# Substitutions in a nanobody against TusB

The target is the protein TusB from Alteromonadaceae, and the binder is a nanobody. Residues are numbered sequentially along each chain shown.

Target sequence: MILHKLSHSPYSQKNFVSLLTRITDKDGILLTQDATYALSSTEYCQLLLKQTVNVYALEPDTIARGIQPVMSEIQLVDYAEFVTLALKYNNVISW

Starting nanobody: QVQLQESGGGLVQAGGSLRLSCAASGGTSSIDVMGWFRQAPGKEREFVAASDLSTGSTYYADSVRGRFTISRDNAKNTVYLEMNSLKPEDTAVYYCAALRVYRDGDDLQVEFDFWGQGTQVTVSS

The two are predicted to dock like this:
């Protein structure tokens, strides 16, 4: 099981959709930094959730960008919850 | 620089108990979390238990909750795993690990930097 940590905006990352195809349904996705902009797009949220139900976003990064998530299926996590995810997946890959 | 040394493994009958130790040596105060992972033959490595060295928070995999207890001695840079009510499915090589969790600017990083050599735990029926 791999936790995929995304940090780049889906609007500026030219291979975003093709990278998602590498994610299995047992893996997790963690949106950090500018990747949290995906939270304001129903289309991007649905693409993420199609790959896996385990979709998370860092709450501090979301708040810092003034983002209001459009879908409740994506879980906001704080710093301590991030550590729990990293331990659970035991393999974190940054994009 | 940091080295992790496990001890305390062995053979035990089901329902028995073992205590594992992991001592960290070398010169870093940057370790944030220490804990235990295990790997049975032909299976992926899985999380067992961990302790946050600054807050004292403890984390357990569901499969061991209520049976295993992690504790620490910060003066000795050592964590302990007390394993009770052992089952044959607990048979594995147990690895100690030390993690750093930090921000590089806004980029939150987790690094599984340091691993021990492993200690065998075998639970017979």
């Amino acid at each position: 099981m791999i936790l995929h940590k995304l940090s780049h905006s889906p609007y500026s990352q030219k291979n975003f959709v093709s990278l998602l195809t590498r994610i299995t349904d047992k893996d997790g996705i963690l949106l950090t930094q500018d990747a949290t902009y995906a939270l304001s797009s129903t289309e991007y949220c649905q693409l993420l959730l199609k790959q896996t139900v385990n979709v998370y976003a860092l709450e501090p990064d979301t708040i810092a960008r003034g983002i209001q998530p459009v879908m409740s299926e994506i879980q906001l996590v704080d710093y301590a919850e991030f550590v729990t995810l990293a331990l659970k997946y035991n393999n974190v890959i940054s994009w | 620089q940091v080295q992790l040394q496990e001890s305390g493994g062995g053979l035990v009958q089901a329902g028995g108990s073992l205590r594992l130790s992991c001592a960290a040596s070398g010169g870093t105060s940057s370790i944030d979390v220490m804990g235990w992972f295990r790997q049975a033959p032909g299976k992926e490595r899985e999380f067992v238990a961990a302790s946050d060295l600054s807050t004292g928070s403890t984390y357990y995999a569901d499969s061991v909750r209520g049976r295993f207890t992690i504790s620490r001695d910060n003066a000795k840079n050592t964590v302990y795993l007390e394993m009770n009510s052992l089952k044959p499915e607990d048979t594995a090589v147990y690895y100690c690990a030390a993690l750093r969790v930090y921000r590089d600017g806004d980029d939150l990083q987790v690094e599984f930097d340091f691993w021990g050599q492993g200690t065998q735990v075998t639970v017979s029926s």

Every structure and every binding outcome below was computed from modelled complexes of the two proteins; none was measured.

1. The first design carried two substitutions in CDR3, V110L and F112D. In the starting nanobody, Val110 packed against Phe82, Ala86 and Val92 of the target, while Phe112 lay on target residues Ala86 and Asn90. Our model estimated that V110L and F112D together diminished binding, so the starting nanobody remained the best design so far. The new complex did not settle into a pose that could be trusted, so no new contacts can be read from it. One likely factor is that F112D exchanged a large aromatic side chain for a small charged one beside nonpolar Ala86, but the pair cannot be separated.

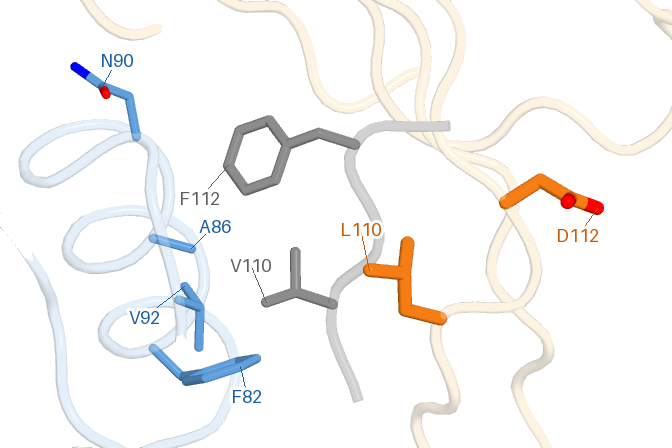
Close-up of V110L and F112D laid onto the earlier pose, with the old side chains gray, the new ones orange, and target residues Phe82, Ala86, Asn90 and Val92 blue. Each close-up shows one of several predicted models, with close polar atoms joined by dashes; only those that persist from model to model count as bonds in the text.

2. The next design changed one CDR3 residue, L99G. Leu99 rested against Leu87, a residue on the target's helix. Swapped into the best design so far, L99G was predicted to impair binding, and it was not kept. The model gave no reliable placement for the variant. Glycine has no side chain beyond a hydrogen, so the probable cause is the loss of the nonpolar surface that leucine had offered to Leu87.

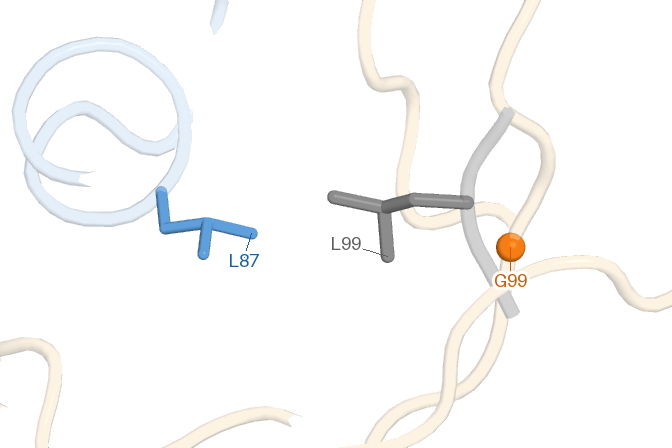
Close-up of L99G beside target residue Leu87.

3. Here the single substitution was V110H, again in CDR3. Val110 still packed on the target's Phe82, Ala86 and Val92, a largely nonpolar group. With V110H in the sequence, affinity was predicted to be lower, and Val110 stayed. Once more the modelled pose was too uncertain to interpret. Histidine is bulkier and more polar than valine, which may suit these nonpolar neighbors poorly.

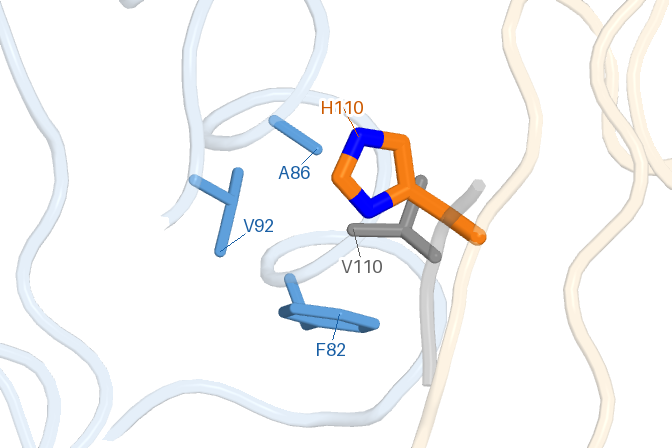
Close-up of V110H with target residues Phe82, Ala86 and Val92.

4. This design paired Y59I in CDR2 with D107Q in CDR3. Tyr59 packed on the target's Val83 and Leu87. Asp107 formed a salt bridge with the target's Lys5 and also hydrogen-bonded to and packed on its Gln33. In this binder, the pair reduced predicted binding, and neither substitution was carried forward. The variant's contacts could not be assigned with confidence. Glutamine is neutral and cannot form a salt bridge with lysine, a plausible part of the loss, although Y59I may have contributed too.

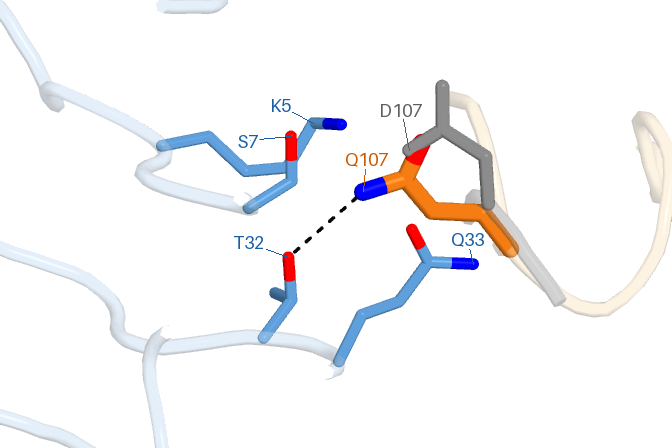
Close-up of D107Q with target residues Lys5, Ser7, Thr32 and Gln33.

5. A single substitution followed, F112P. The phenylalanine at this CDR3 position lay over target residues Ala86 and Asn90. The comment attached to F112P is that it seemed to hurt binding, according to the prediction, so Phe112 was retained. The model did not commit to one arrangement of the complex. Proline is smaller than phenylalanine, lacks its aromatic ring and makes the backbone more rigid; any of these differences might have mattered.

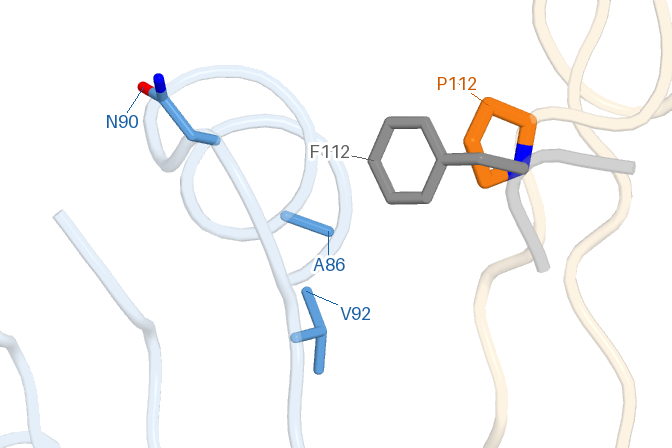
Close-up of F112P with target residues Ala86, Asn90 and Val92.

6. The substitution in this design was S57H, in CDR2. Ser57 had no steady contact with the target. As for S57H, the binder ended up binding better in the model's prediction, and the histidine variant became the best design so far. His57 now packed on the target's Ala80, while two CDR3 contacts disappeared: Asp106 with Gln33 and Leu108 with Tyr79. The likely benefit is that the larger histidine side chain reached a part of the helix that serine had left uncovered.

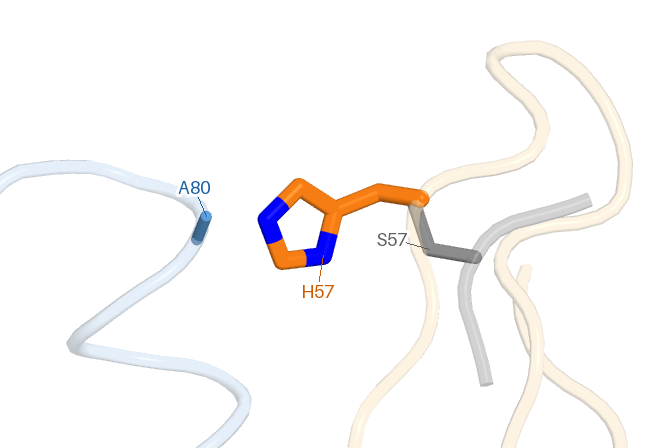
Close-up of S57H with target residue Ala80.

7. With His57 in place, the next design combined D52L in CDR2 with L99P in CDR3. Asp52 only grazed the target's Tyr79, whereas Leu99 packed on its Leu87. Our model estimated that the two together diminished binding, and both were dropped. No dependable pose emerged. Proline offers less nonpolar side chain than leucine, so weaker cover over Leu87 is a possible reason, but the effect of D52L cannot be told apart from it.

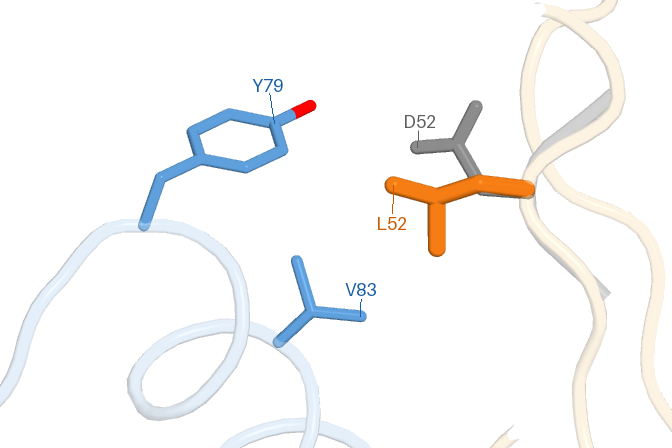
Close-up of D52L laid onto the earlier pose, with target residues Tyr79 and Val83.

8. Two tyrosines entered CDR3 in this design, D107Y and Q109Y. Asp107 held its salt bridge with the target's Lys5 and a hydrogen bond to Gln33. Gln109 made only slight contact with target residues Lys5, Phe82 and Ser94. Swapped into the best design so far, the pair was predicted to impair binding severely, and the design was set aside. The complex could not be placed with confidence. Tyrosine normally carries no negative charge, so the salt bridge to Lys5 would be lost, and the added bulk of two aromatic rings may also have been hard to fit.

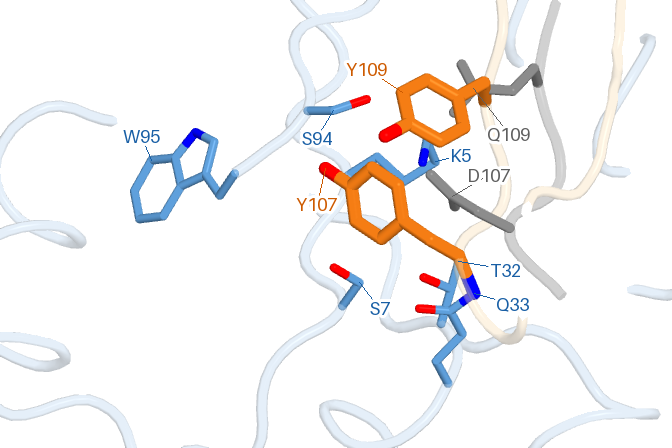
Close-up of D107Y and Q109Y with target residues Lys5, Ser7, Thr32, Gln33, Ser94 and Trp95.

9. The single substitution here was D106T, next to Asp107 in CDR3. Asp106 had little more than passing contact with the target's Gln33. With D106T in the sequence, affinity was predicted to be essentially unchanged, so the aspartate was kept. Thr106 did gain contacts: its backbone hydrogen-bonded to Gln33, and there was a further hydrogen bond to the same residue. The contacts do not explain why these additions brought no predicted gain.

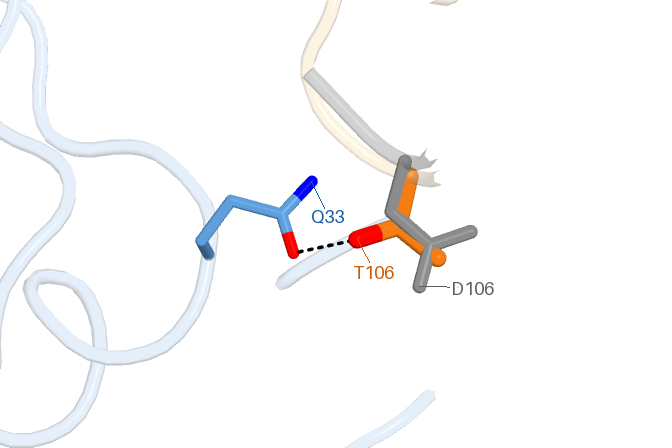
Close-up of D106T with target residue Gln33.

10. This design joined V33A in CDR1 with F112T in CDR3. Val33 barely met the target's Val83, while Phe112 packed on Ala86, Leu87 and Asn90. In this binder, the pair boosted predicted binding by a large margin, and both substitutions were carried forward. The whole pose shifted. Ala33 packed on Val83 and Leu87, and Thr112 kept only Asn90. Elsewhere, the binder's Phe37 and Phe47 moved onto the target's Lys88 and Ala50 onto Thr84, while Arg45 lost its backbone hydrogen bond to Asn90. Two smaller side chains may have allowed a closer fit, but the credit cannot be divided between them.

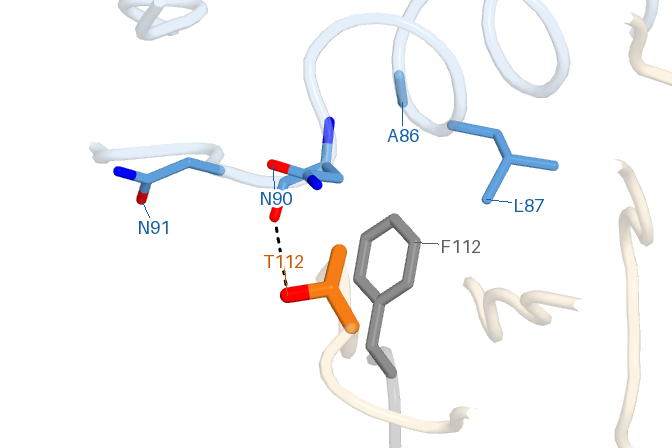
Close-up of F112T with target residues Ala86, Leu87, Asn90 and Asn91.

11. Next came D32L in CDR1 with L108I in CDR3. Asp32 scarcely met the target's Val83. Leu108 packed on Phe82, and its backbone hydrogen-bonded to Lys5. The comment attached to D32L and L108I is that together they seemed to hurt binding badly, by the model's reckoning, and neither was kept. The model offered no pose firm enough to read. Isoleucine is as nonpolar as leucine but differently shaped, and D32L removes a charge; nothing here shows which change mattered more.

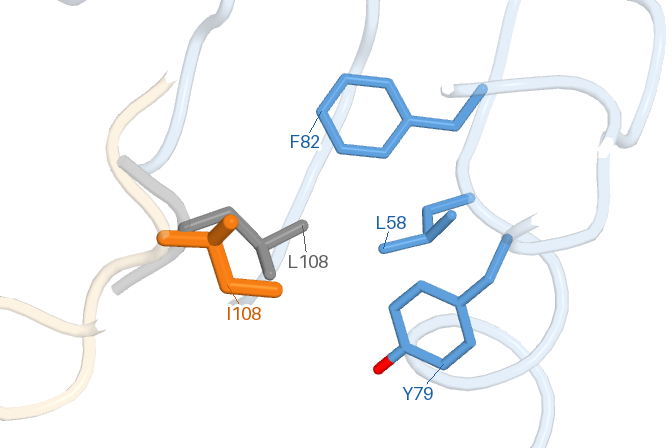
Close-up of L108I with target residues Leu58, Tyr79 and Phe82.

12. L99G was then tried in the new background. Leu99 now packed on both Ala86 and Leu87 of the target. As for L99G, the binder ended up binding far worse in the prediction, so Leu99 remained. The variant had no well-defined placement. As before, removing the side chain most likely took away nonpolar contact with the helix.

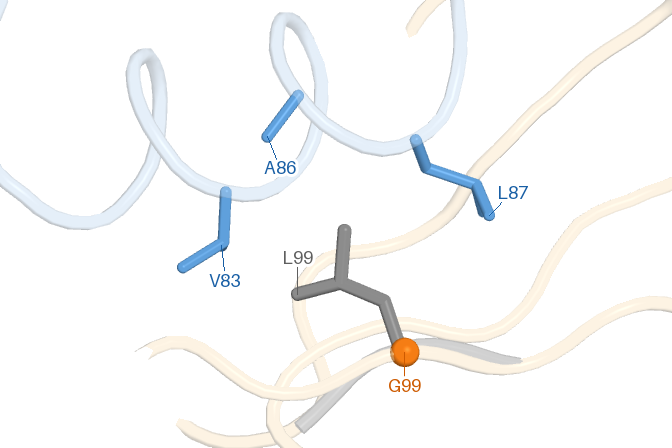
Close-up of L99G laid onto the earlier pose, with target residues Val83, Ala86 and Leu87.

13. Two neighboring CDR2 residues changed in this design, S51G and D52P. Ser51 lightly touched the target's Thr84, and Asp52 packed on Ala80 and Val83. Our model estimated that S51G and D52P diminished binding, and the best design so far was left as it was. Gly51 still brushed Thr84, but Pro52 had only weak contact with Ala80 and Thr84. Phe37 also lost Leu87 and Lys88, and Ala50 lost Thr84, while Asp32 and Tyr59 picked up new contacts. The weaker packing at position 52 and around it may account for the result.

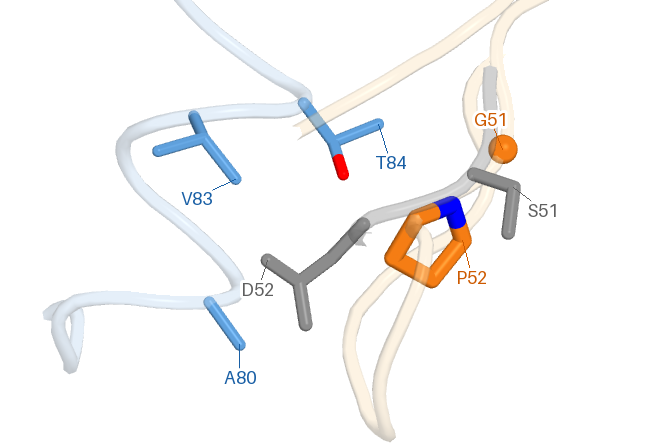
Close-up of S51G and D52P with target residues Ala80, Val83 and Thr84.

14. This design carried A97T and L99E, both in CDR3. Ala97 hardly met the target's Leu87, and Leu99 packed on Ala86 and Leu87. Swapped into the best design so far, the two were predicted to impair binding, and neither was adopted. The new contacts looked favorable at first sight: Thr97 packed on Leu87, and Glu99 kept both of leucine's partners while its side chain hydrogen-bonded to the backbone of Leu87. A probable cost is the placing of a negative charge against nonpolar Ala86 and Leu87, though A97T may have played a part.

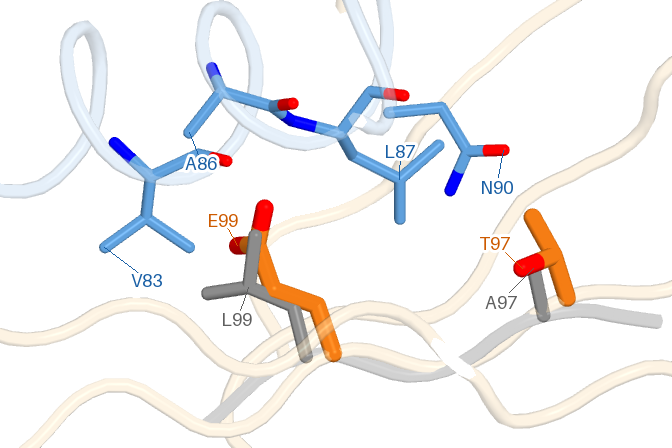
Close-up of A97T and L99E with target residues Val83, Ala86, Leu87 and Asn90.

15. Here Y59N in CDR2 was combined with V101I in CDR3. Tyr59 hydrogen-bonded to and packed on the target's Lys88, while Val101 packed on Phe82 and Val83. With both in the sequence, affinity was predicted to be higher, and the pair went into the new best design so far. Asn59 only skimmed Thr84, Leu85 and Lys88, and Ile101 kept both of valine's partners. Isoleucine's slightly larger nonpolar side chain may suit Phe82 and Val83, but the two substitutions were never tested apart.

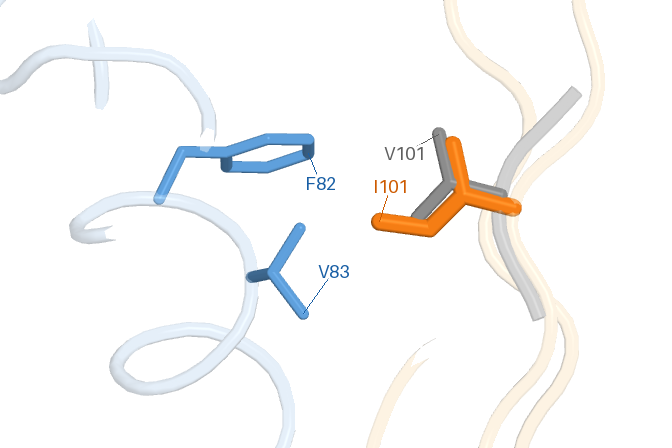
Close-up of V101I with target residues Phe82 and Val83.

16. L108I returned, this time with T112I. Leu108 made a backbone hydrogen bond to the target's Lys5, and Thr112 packed on Asn90. In this binder, the two together reduced predicted binding, and both were dropped. Ile108 kept the backbone bond and added packing on Tyr79 and Phe82, while Ile112 reached Asn91 as well as Asn90. Against those gains, Ala33 lost Leu87, Phe37 lost Lys88 and Ile101 lost Phe82. The local gains may not have repaid these losses.

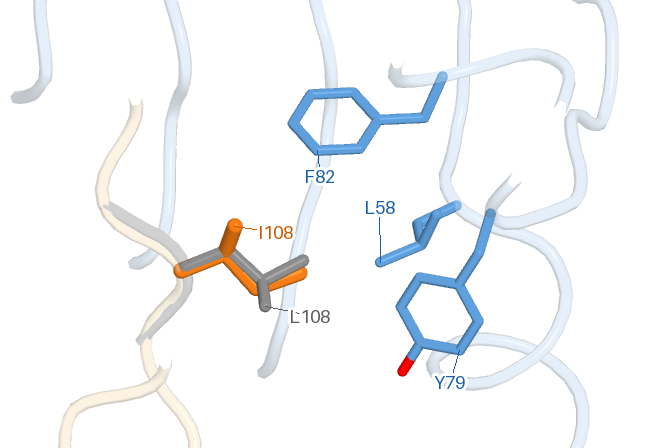
Close-up of L108I with target residues Leu58, Tyr79 and Phe82.

17. The single substitution in this design was V110M. Val110 packed on the target's Phe82 and Val92. The comment attached to V110M is that it seemed to hurt binding, again as a prediction, and valine was kept. Met110 held both contacts and added Lys5, so the contacts alone do not explain the decline. Methionine's longer, more flexible side chain may simply fit less well here.

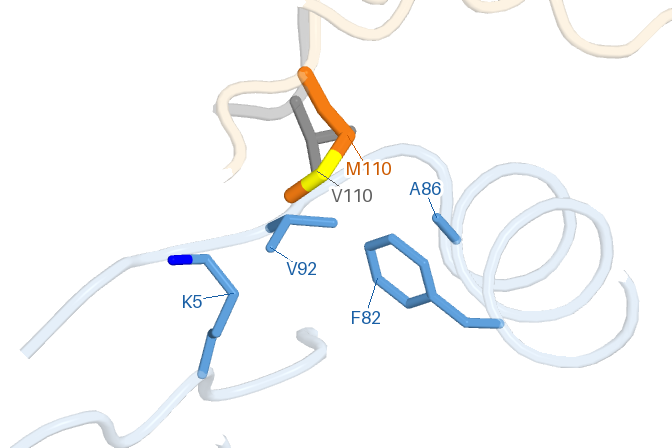
Close-up of V110M with target residues Lys5, Phe82, Ala86 and Val92.

18. This design combined D52P in CDR2 with L108I in CDR3. Asp52 packed on the target's Ala80 and Val83, and the backbone of Leu108 hydrogen-bonded to Lys5. As for D52P and L108I, the binder ended up binding worse in the prediction, and the best design so far stood. Pro52 exchanged Val83 for Thr84. Ile108 kept its backbone bond and packed on Tyr79 and Phe82. His57, however, lost its packing on Ala80 and Thr84, a likely contributor to the decline.

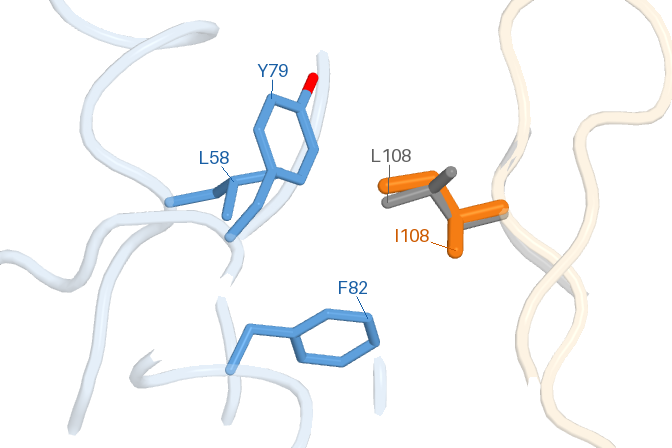
Close-up of L108I with target residues Leu58, Tyr79 and Phe82.

19. L99G was the only substitution in this design. Leu99 packed on the target's Ala86 and Leu87. Our model estimated that L99G greatly diminished binding, and the leucine stayed. Gly99 barely met Leu87. Val110 and Thr112 gained contact with Ala86, but Thr112 lost Asn90. Those gains evidently did not offset the missing nonpolar side chain in the model.

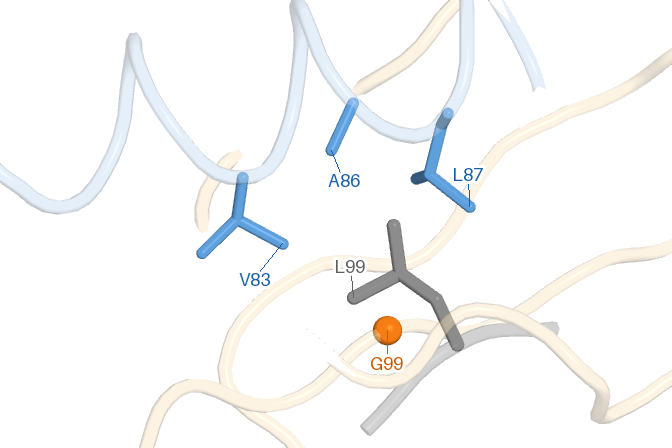
Close-up of L99G with target residues Val83, Ala86 and Leu87.

The overall best was the design that first combined S57H, V33A, F112T, Y59N and V101I. It was predicted to bind far better than the starting nanobody.

Final nanobody: QVQLQESGGGLVQAGGSLRLSCAASGGTSSIDAMGWFRQAPGKEREFVAASDLSTGHTNYADSVRGRFTISRDNAKNTVYLEMNSLKPEDTAVYYCAALRIYRDGDDLQVETDFWGQGTQVTVSS

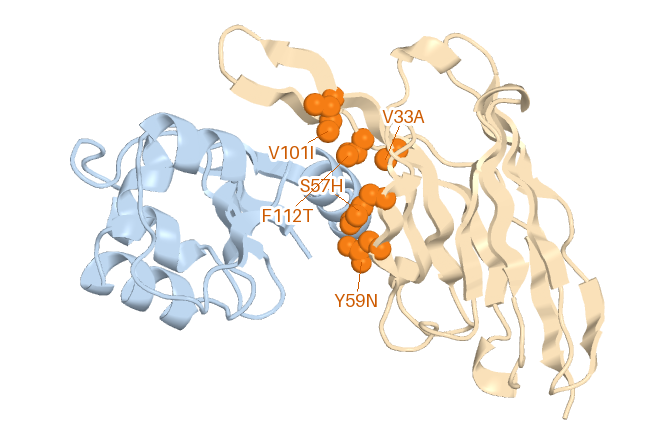
The whole final complex, with the target pale blue, the binder pale orange, and the side chains that differ from the start shown as orange spheres.

What this target wants, according to the predictions, is a mostly nonpolar surface laid along its helix from Tyr79 to Lys88, with polar contacts at the edges. Position 99 gives the clearest lesson. Leucine there covers Ala86 and Leu87, and glycine was predicted to be worse each time it was tried alone. Proline and glutamate also appeared only in weaker designs, though always with a partner. Position 110 favors valine against Phe82 and Val92, since histidine and methionine each lowered predicted binding on their own. Position 101 accepts a branched nonpolar residue, with isoleucine part of an improved pair.

Histidine at position 57 is the one gain that can be credited to a single substitution, and in the final design it packs on Ala80, Glu81 and Thr84 and hydrogen-bonds to Thr84. Threonine at 112, beside Asn90, succeeded together with alanine at 33, so their shares remain unknown. Proline at 112 was unfavorable in the earlier background, and aspartate and isoleucine fared poorly in combinations.

Aspartate at 107 is best kept for its salt bridge with Lys5, although both replacements were tested with partners. Aspartate at 52 and leucine at 108 also look worth keeping, with the same caution. Position 106 seems tolerant, since threonine made no real difference. The predictions therefore favor keeping nonpolar cover over the helix and negative charge near Lys5, and they advise against judging a substitution by its count of new contacts alone.